# Editing an antibody Fv against a bacterial Mrr-like domain

The target is a bacterial restriction system protein Mrr-like N-terminal domain-containing protein.

Target sequence: MSKPDQIEVENVNHPDRRHNVDATKYQAVRKTLLEILPAKSPGLTQKQVQEQIKAKLPDELFPGGAKSGWWAKTVQLDLEAKSIIVRERTTPLRWYRS

Starting Fv, numbered sequentially along each chain: VH: QVQLVQSGAEVKKPGSSVKVSCKASGGTSSSLSISWVRQAPGQGLEWMGWIILTRGKTNYAQKFQGRVIITADESSNTAYMELNSLKSEDTAVYYCAKYGEYNPGYYGSGNDNALAIWGQGTMVTVSS VL: DIVLTQTPLSLPVSLGDQASISCRSSQSIDEDDDDLSPHWYLQKPGQSPKLLIYKISNRASGVPDRFSGSGSGTDFTLKISRVEAEDLGVYFCSQPLEKMRFTFGAGTKLELK

Folding the sequences together gives this model.
């Protein structure tokens, strides 16, 4: 189990790595990601995810959208490692909920 | 400084198997991830698969699925690549290579997904 | 699967020439996706490959500054400002994929005219 106030994330691109991030920010991003991603193909591109996440994250946690891109990608890579979302090998790549 | 030292050259008959070793020594690494890459004479590089030594987790290229078995002995920091049902087209130099170090403070930075250190290669010749 | 197309396959040069090698990927990368960014390896005659450039433009330790990498989207380039004899060999681009998978280009042989 993770420490209080932190959660351990995985990275689908680096299955040999794990690290801890702020749990409150993680959960806010996770909730938003699962709300914006389609339930089936076709998914959203990385650009579409980044744009929609920035628009929807709570300003109190992410003032002015600061670091929203890093957080979106961090949580996205974790959810993909856990098979909660899937990657479509389109050009560009797309993601949707499993 | 990490070094990868591989077992010596082998001559094999078609239908047999070969097992190449790759021992990591030196340096300080919290995790050791090894890829196997081969190169037929005069040809390019072909990825075969990887292993994460500490967990024994593997991943194989589709072309080699069912013929390659990658294993490890964590206590000796040694990875092994076994290729079964050898054919003449399996004649190649087989390399092991170590992924670069992961730096958790620098997401997506460094050479962490590159093959940073390579073994000397092991020539495997398959001929009747 | 991702296909990397290197051009040219053979690049004859004179010492002191500028050299340029292209790698085109079948998979476009987004601006912020460093985990999919290509690498370059050099294999000198009779030697193992060695990492030369990682993540498009970063020189590996000990690589001289006459080597530079650039690119975005699907198009990536390795340049050598002044070719030296020690630079001769085969250059491979490689693109990482998810799950620590990756692929190689076919290689470009840099050789004397």
């Amino acid at each position: 189990m993770s420490k209080p106030d932190q959660i351990e994330v995985e990275n689908v691109n680096h299955p040999d790595r794990r690290h801890n991030v702020d749990a409150t920010k993680y959960q806010a991003v996770r909730k938003t990601l699962l709300e914006i991603l389609p339930a089936k193909s076709p998914g959203l591109t990385q650009k579409q995810v980044q744009e929609q996440i920035k628009a929807k994250l709570p300003d109190e946690l992410f003032p002015g959208g600061a670091k929203s891109g890093w957080w979106a990608k961090t949580v996205q890579l974790d959810l993909e490692a856990k098979s909660i979302i899937v990657r479509e090998r389109t050009t560009p790549l797309r993601w949707y909920r499993s | 400084q990490v070094q990868l030292v591989q077992s010596g050259a082998e001559v094999k008959k078609p239908g047999s198997s070969v097992k190449v070793s790759c021992k990591a020594s030196g340096g300080t690494s919290s995790s050791l991830s090894i890829s196997w890459v081969r190169q037929a004479p005069g040809q390019g590089l072909e990825w075969m698969g990887w292993i994460i030594l500490t967990r024994g987790k593997t991943n194989y290229a589709q072309k080699f699925q069912g013929r390659v078995i990658i294993t490890a002995d964590e206590s000796s920091n040694t990875a092994y690549m076994e290729l079964n049902s050898l054919k003449s087209e399996d004649t190649a130099v087989y390399y092991c290579a170590k992924y670069g170090e992961y730096n958790p403070g620098y997401y997506g930075s460094g050479n962490d997904n590159a093959l940073a250190i390579w073994g000397q290669g092991t020539m495997v010749t398959v001929s009747s | 699967d991702i296909v990397l197309t290197q051009t040219p396959l053979s690049l004859p040069v004179s010492l002191g020439d500028q050299a340029s090698i292209s790698c085109r990927s079948s998979q476009s990368i987004d601006e912020d996706d460093d985990d999919l960014s290509p690498h370059w390896y050099l294999q000198k005659p009779g030697q193992s490959p060695k990492l030369l450039i990682y993540k498009i433009s970063n020189r590996a330790s000990g690589v001289p500054d006459r080597f530079s990498g650039s690119g975005s989207g699907t198009d990536f380039t390795l340049k050598i400002s002044r070719v030296e004899a020690e630079d001769l060999g085969v250059y491979f681009c490689s693109q990482p994929l998810e799950k620590m998978r990756f692929t190689f280009g076919a290689g470009t042989k840099l050789e004397l005219k």

All structures and changes in binding described here are computed, not measured.

## 1. VH Y99K

Tyr99, in CDR-H3, has no steady contact with the target. Once it becomes lysine, the binder is predicted to grip more tightly than the starting design.

Lys99 hydrogen-bonds to target His14 and forms a salt bridge with Asp16, which probably outweighs repulsion from nearby Arg17. This candidate becomes the baseline.

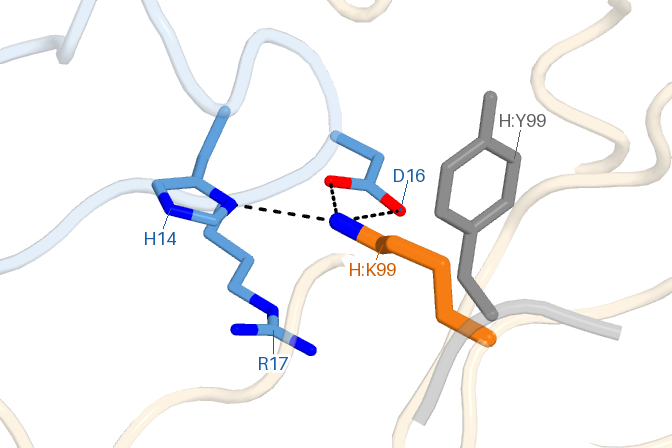
VH Y99K beside target His14, Asp16 and Arg17, with the old side chain gray, the new one orange and target residues blue. Dashes in these pictures mark polar contacts in a single prediction; the text goes by what most predictions agree on, which may be fewer bonds.

## 2. VH S33L + VL D32N

VH Ser33 hydrogen-bonds to target Asp16, while VL Asp32 grazes Gln46. Predicted binding under these edits is preserved.

Leu33 rests against target Pro15 and Asp16, perhaps making up for the lost bond, and Asn32 stays peripheral. The baseline stands.

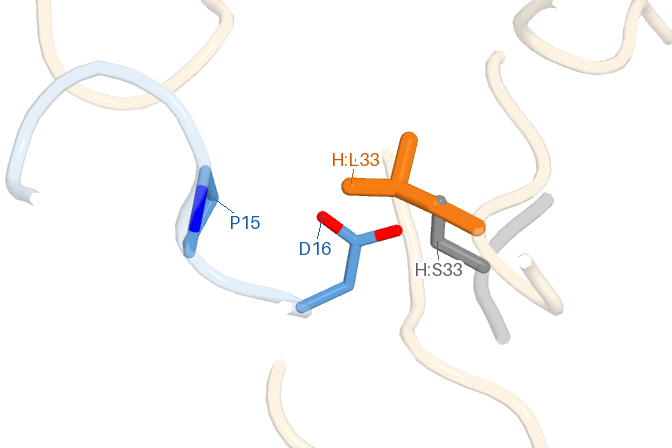
VH S33L with target Pro15 and Asp16.

## 3. VH R55K + VH K99E

Arg55 hydrogen-bonds to the backbone of target Pro15, and Lys99 holds His14 and Asp16. Carrying both edits, the modelled complex appears far less stable than the baseline.

No reliable pose emerges, and the pair is dropped. Glutamate would plausibly repel target Asp16, though Lys55 may share the blame.

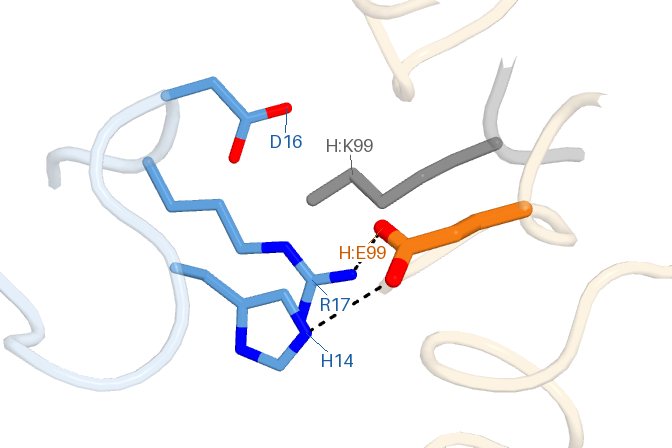
VH K99E with target His14, Asp16 and Arg17.

## 4. VH D112S + VL E98R

VH Asp112 brushes target His14 and Arg17; VL Glu98 forms salt bridges with Arg87 and Arg89. This variant's predicted affinity is lower than the baseline's.

Arg98 reaches target Glu80 but gives up both original bridges and sits near Arg87, a likely cost. Ser112 touches little, yet could also contribute. Neither edit is kept.

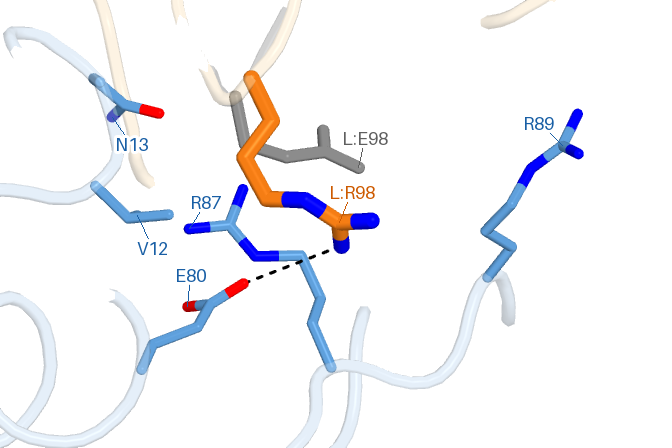
VL E98R with target Val12, Asn13, Glu80, Arg87 and Arg89.

## 5. VL Q27N

Gln27 hydrogen-bonds to the backbone of target Thr90 and leans on Leu93. For this variant, binding is expected to persist essentially unchanged.

The shorter Asn27 only skims target Arg89, while VL Asp32 and Leu36 pick up contacts. Those may compensate, or Gln27 may matter little. The baseline stays.

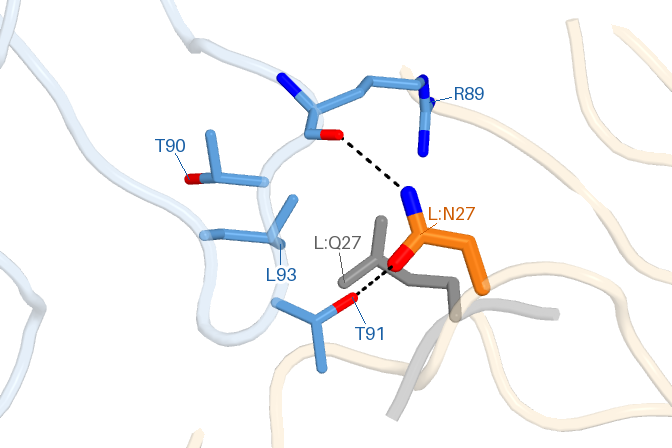
VL Q27N with target Arg89, Thr90, Thr91 and Leu93.

## 6. VH R55N + VL K99F

VH Arg55 bonds to the backbone of target Pro15, and VL Lys99 lies against Val12, pairing backbone to backbone. With both replaced, the binder is predicted to grip far more loosely than the baseline.

The binder cannot be placed with confidence, and the edits are discarded. Asparagine may be too short, or phenylalanine may disturb the backbone pairing.

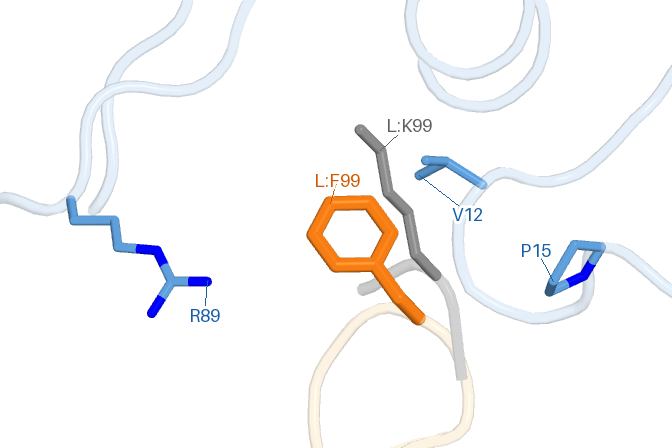
VL K99F with target Val12, Pro15 and Arg89.

## 7. VH L32K + VH N111I

Leu32 lightly touches target Asp16, as Asn111 does His14 and Arg17. Predicted binding under these edits is impaired.

Lys32 forms no salt bridge, Ile111 has no steady contact, and VL even gains interactions. The contacts do not explain the decline, and the baseline stands.

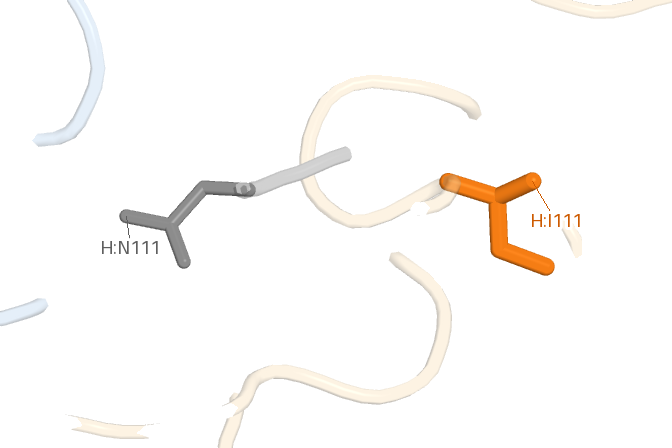
VH N111I, with the old binder laid onto the new pose and no target residue close enough to draw.

## 8. VH S30N + VL D35N

VH Ser30 grazes target Arg17, while VL Asp35 hydrogen-bonds to Asn13 and His14. Carrying these edits, the computed complex appears much less stable than the baseline.

Its pose is uncertain, and neither edit survives. Asp35 is the more engaged residue, so losing its carboxylate is the likelier, though unproven, cause.

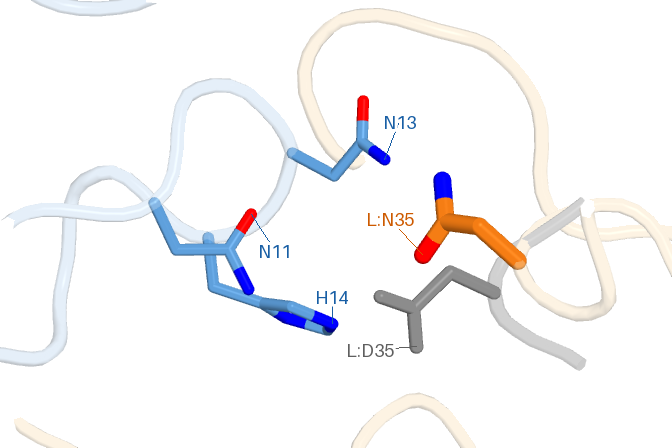
VL D35N with target Asn11, Asn13 and His14.

## 9. VH N111P + VL L36R

VH Asn111 brushes target His14 and Arg17, and VL Leu36 brushes Arg87 and Leu93. The variant's predicted affinity is higher than the baseline's.

Arg36 lies against target Arg89 despite their like charges, and Pro111 makes no steady contact. The pose shifts: VH Tyr102 gains target Asn11 and His14, and VH Pro104 meets His19, while VL Gln27 loses its contacts. Proline may stiffen CDR-H3 helpfully, but neither edit is tested alone. Both enter the baseline.

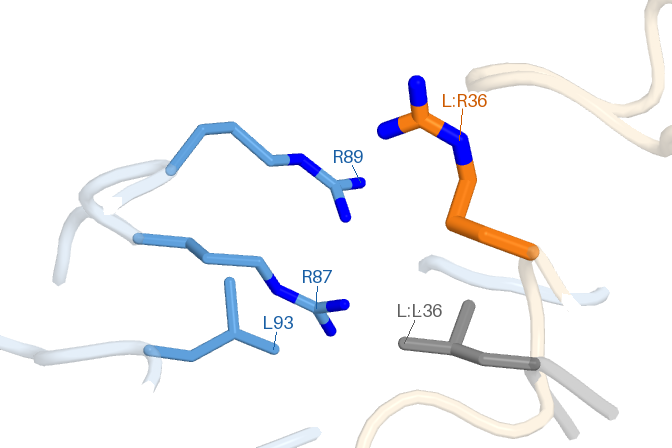
VL L36R with target Arg87, Arg89 and Leu93.

## 10. VH N113G + VL M100I

VH Asn113 just reaches target His14, while VL Met100 lies across His14, Pro15 and Asp16. For this variant, binding is expected to deteriorate sharply.

No dependable pose is found. Branched isoleucine may fit this loop poorly, or glycine may loosen CDR-H3. Both are dropped.

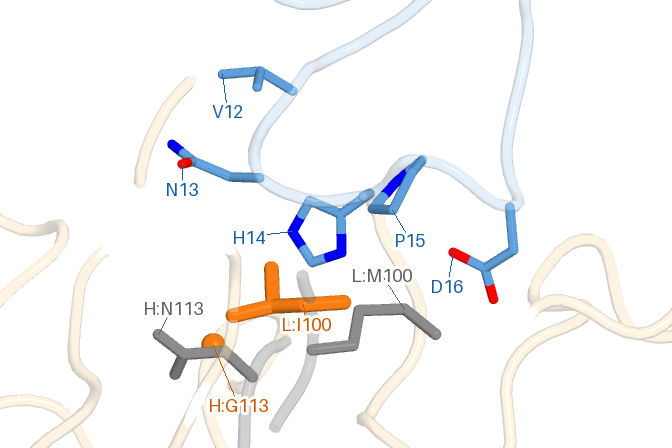
VL M100I and VH N113G with the target stretch from Val12 to Asp16.

## 11. VH Y102W + VL R36L

VH Tyr102 hydrogen-bonds to target Asn11 and presses against His14 and Arg17; VL Arg36 contacts Arg89. Once both change, the predicted grip is far looser than the baseline's.

Trp102 sits against target Arg17 and His19 without the Asn11 bond, and Leu36 makes little contact. The pose shifts, costing VH Pro104 and Tyr107 some contacts. Either the bulkier ring or the reversion could be responsible, and the baseline stands.

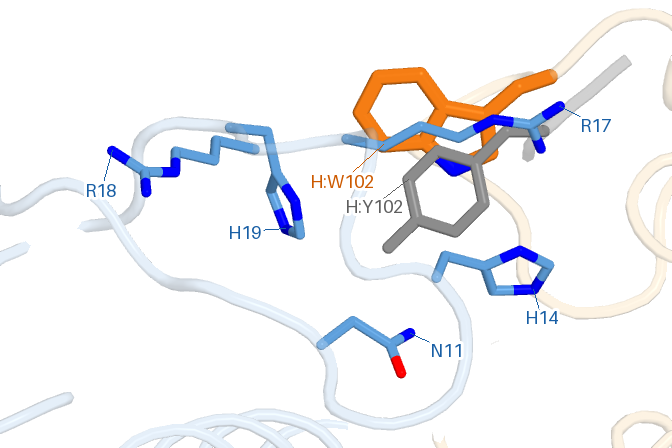
VH Y102W with target Asn11, His14, Arg17, Arg18 and His19.

## 12. VH D112T

Asp112 rests against target His14. Predicted binding under this single edit is severely impaired.

Thr112 retains only a light touch. As the pose shifts, VH Tyr102 loses target Asn11 and His14, and VH Pro104 loses its backbone bond to Trp70. Aspartate seems to help position CDR-H3, consistent with the decline in candidate 4, and it stays.

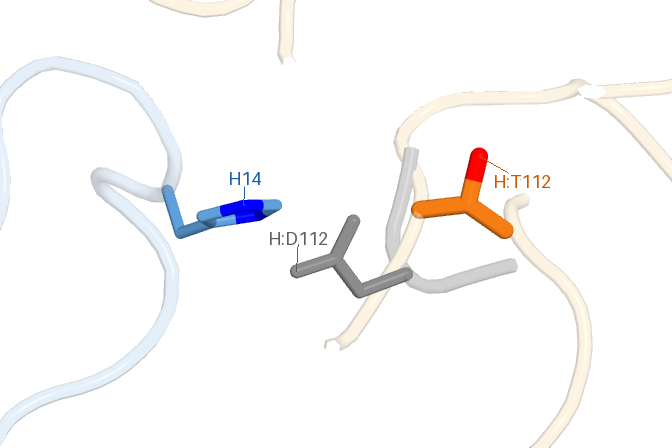
VH D112T with target His14.

## 13. VH Y107S + VL D33S

VH Tyr107 hydrogen-bonds to target His19 and Thr74 and nestles against Trp70, Lys73 and Leu77. VL Asp33 forms salt bridges with Arg87 and Arg89. Carrying two serines instead, the modelled complex appears far less stable than the baseline.

No trustworthy pose results, and the pair is set aside. Serine offers neither a broad ring nor a charge, so both losses may count.

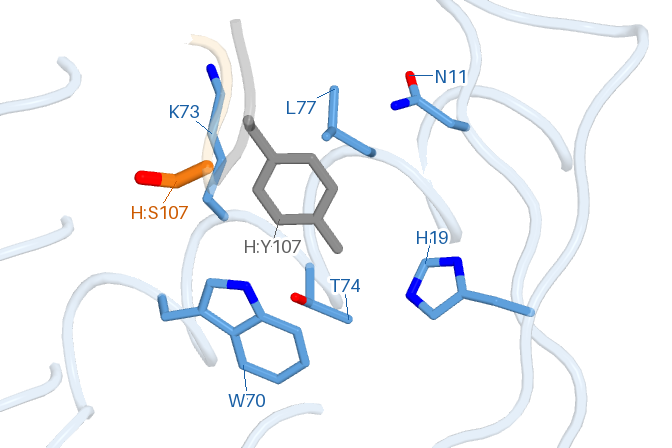
VH Y107S, laid onto the earlier design's pose, with target Asn11, His19, Trp70, Lys73, Thr74 and Leu77.

## 14. VH L32I + VL P38I

VH Leu32 skims target Asp16, and VL Pro38 has no steady contact. This variant's computed affinity is higher than the baseline's.

Neither isoleucine adds a contact, but CDR-L1 rearranges: VL Asp34 takes over the bond to target Asn13 from VL Asp35 and meets Lys73. Removing proline might free that loop, although the edits' effects cannot be separated. Both join the baseline.

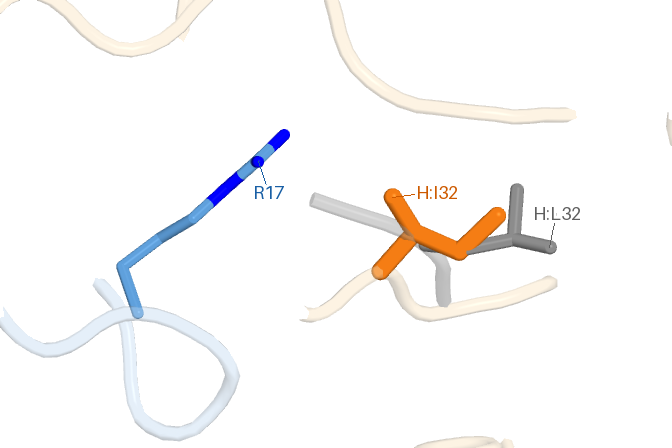
VH L32I with target Arg17.

## 15. VH Y102F + VH P111A

Tyr102 bonds to target Asn11 and contacts His14 and Arg17, whereas Pro111 touches nothing steadily. For this variant, binding is predicted to deteriorate greatly.

Phe102 lacks the bonding hydroxyl and only grazes target Arg17, while VH Pro104 loses His19 and Trp70. The hydroxyl may matter, as candidate 11 also suggests, but Ala111 could be relaxing the loop too. Neither is kept.

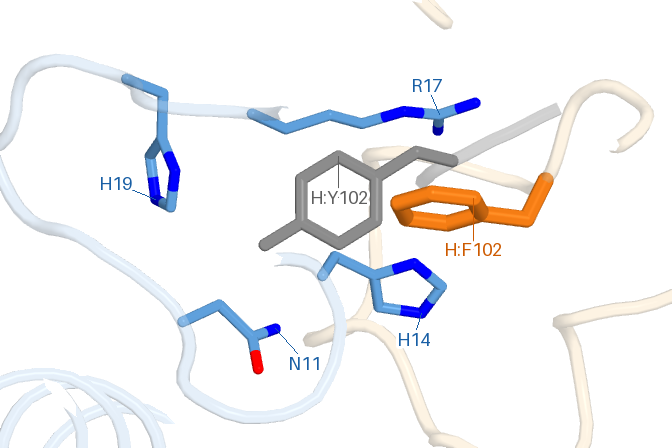
VH Y102F with target Asn11, His14, Arg17 and His19.

## 16. VH N113D

Asn113 makes slight contact with target His14. With aspartate there, the binder is predicted to grip about as tightly as the baseline.

Asp113 is similar in size and equally marginal, which probably explains the tolerance. The baseline is unchanged.

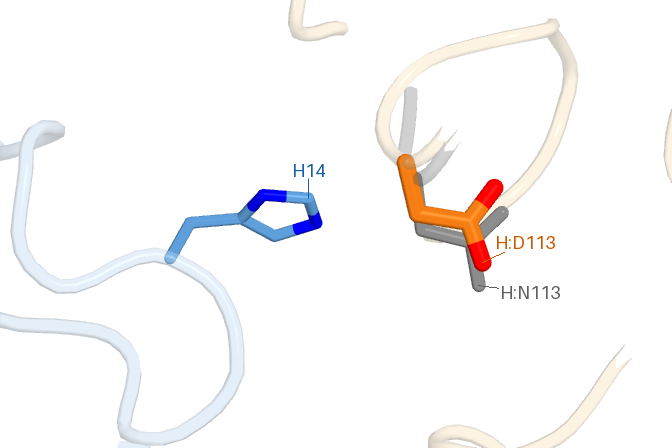
VH N113D with target His14.

## What this target wants

The best design is candidate 14, carrying VH L32I + Y99K + N111P and VL L36R + P38I. It has a confidently modelled interface and is predicted to bind far better than the start.

Final sequence: VH: QVQLVQSGAEVKKPGSSVKVSCKASGGTSSSISISWVRQAPGQGLEWMGWIILTRGKTNYAQKFQGRVIITADESSNTAYMELNSLKSEDTAVYYCAKKGEYNPGYYGSGPDNALAIWGQGTMVTVSS VL: DIVLTQTPLSLPVSLGDQASISCRSSQSIDEDDDDRSIHWYLQKPGQSPKLLIYKISNRASGVPDRFSGSGSGTDFTLKISRVEAEDLGVYFCSQPLEKMRFTFGAGTKLELK

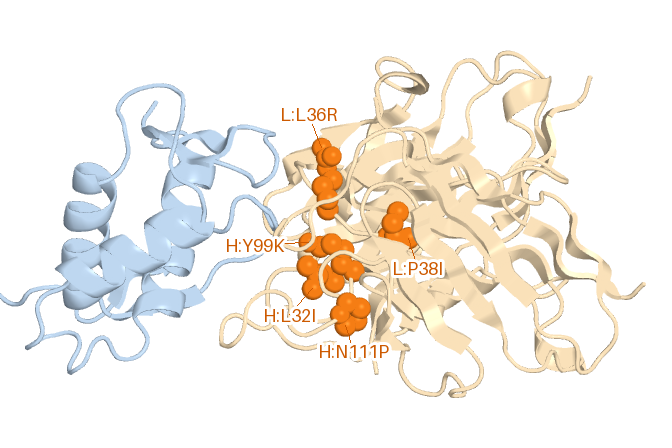
The final complex, with the target pale blue, the binder pale orange and side chains that differ from the start as orange spheres.

The predictions favor surrounding the target's Asn11 to Arg17 loop. The clearest evidence supports lysine at VH 99, reaching His14 and Asp16, and aspartate at VH 112, beside His14.

Paired edits suggest, less firmly, keeping VH Arg55 and VL Met100 near target Pro15, along with two tyrosines: VH 102, bonding to Asn11, and VH 107, spanning His19 and the Trp70 helix. They also favor acidic side chains at VL 33 to 35 and VL 98, facing the target's basic Lys73, Arg87 and Arg89. VL Arg36 is an exception to that charge matching. It is best kept with VH Pro111, just as the two new isoleucines are best kept together.

Conservative edits at VL 27 and VH 113 appear tolerated. The predictions argue against reversing charges in salt bridges, stripping the tyrosines of ring or hydroxyl, and assuming that a residue with little contact is free to change.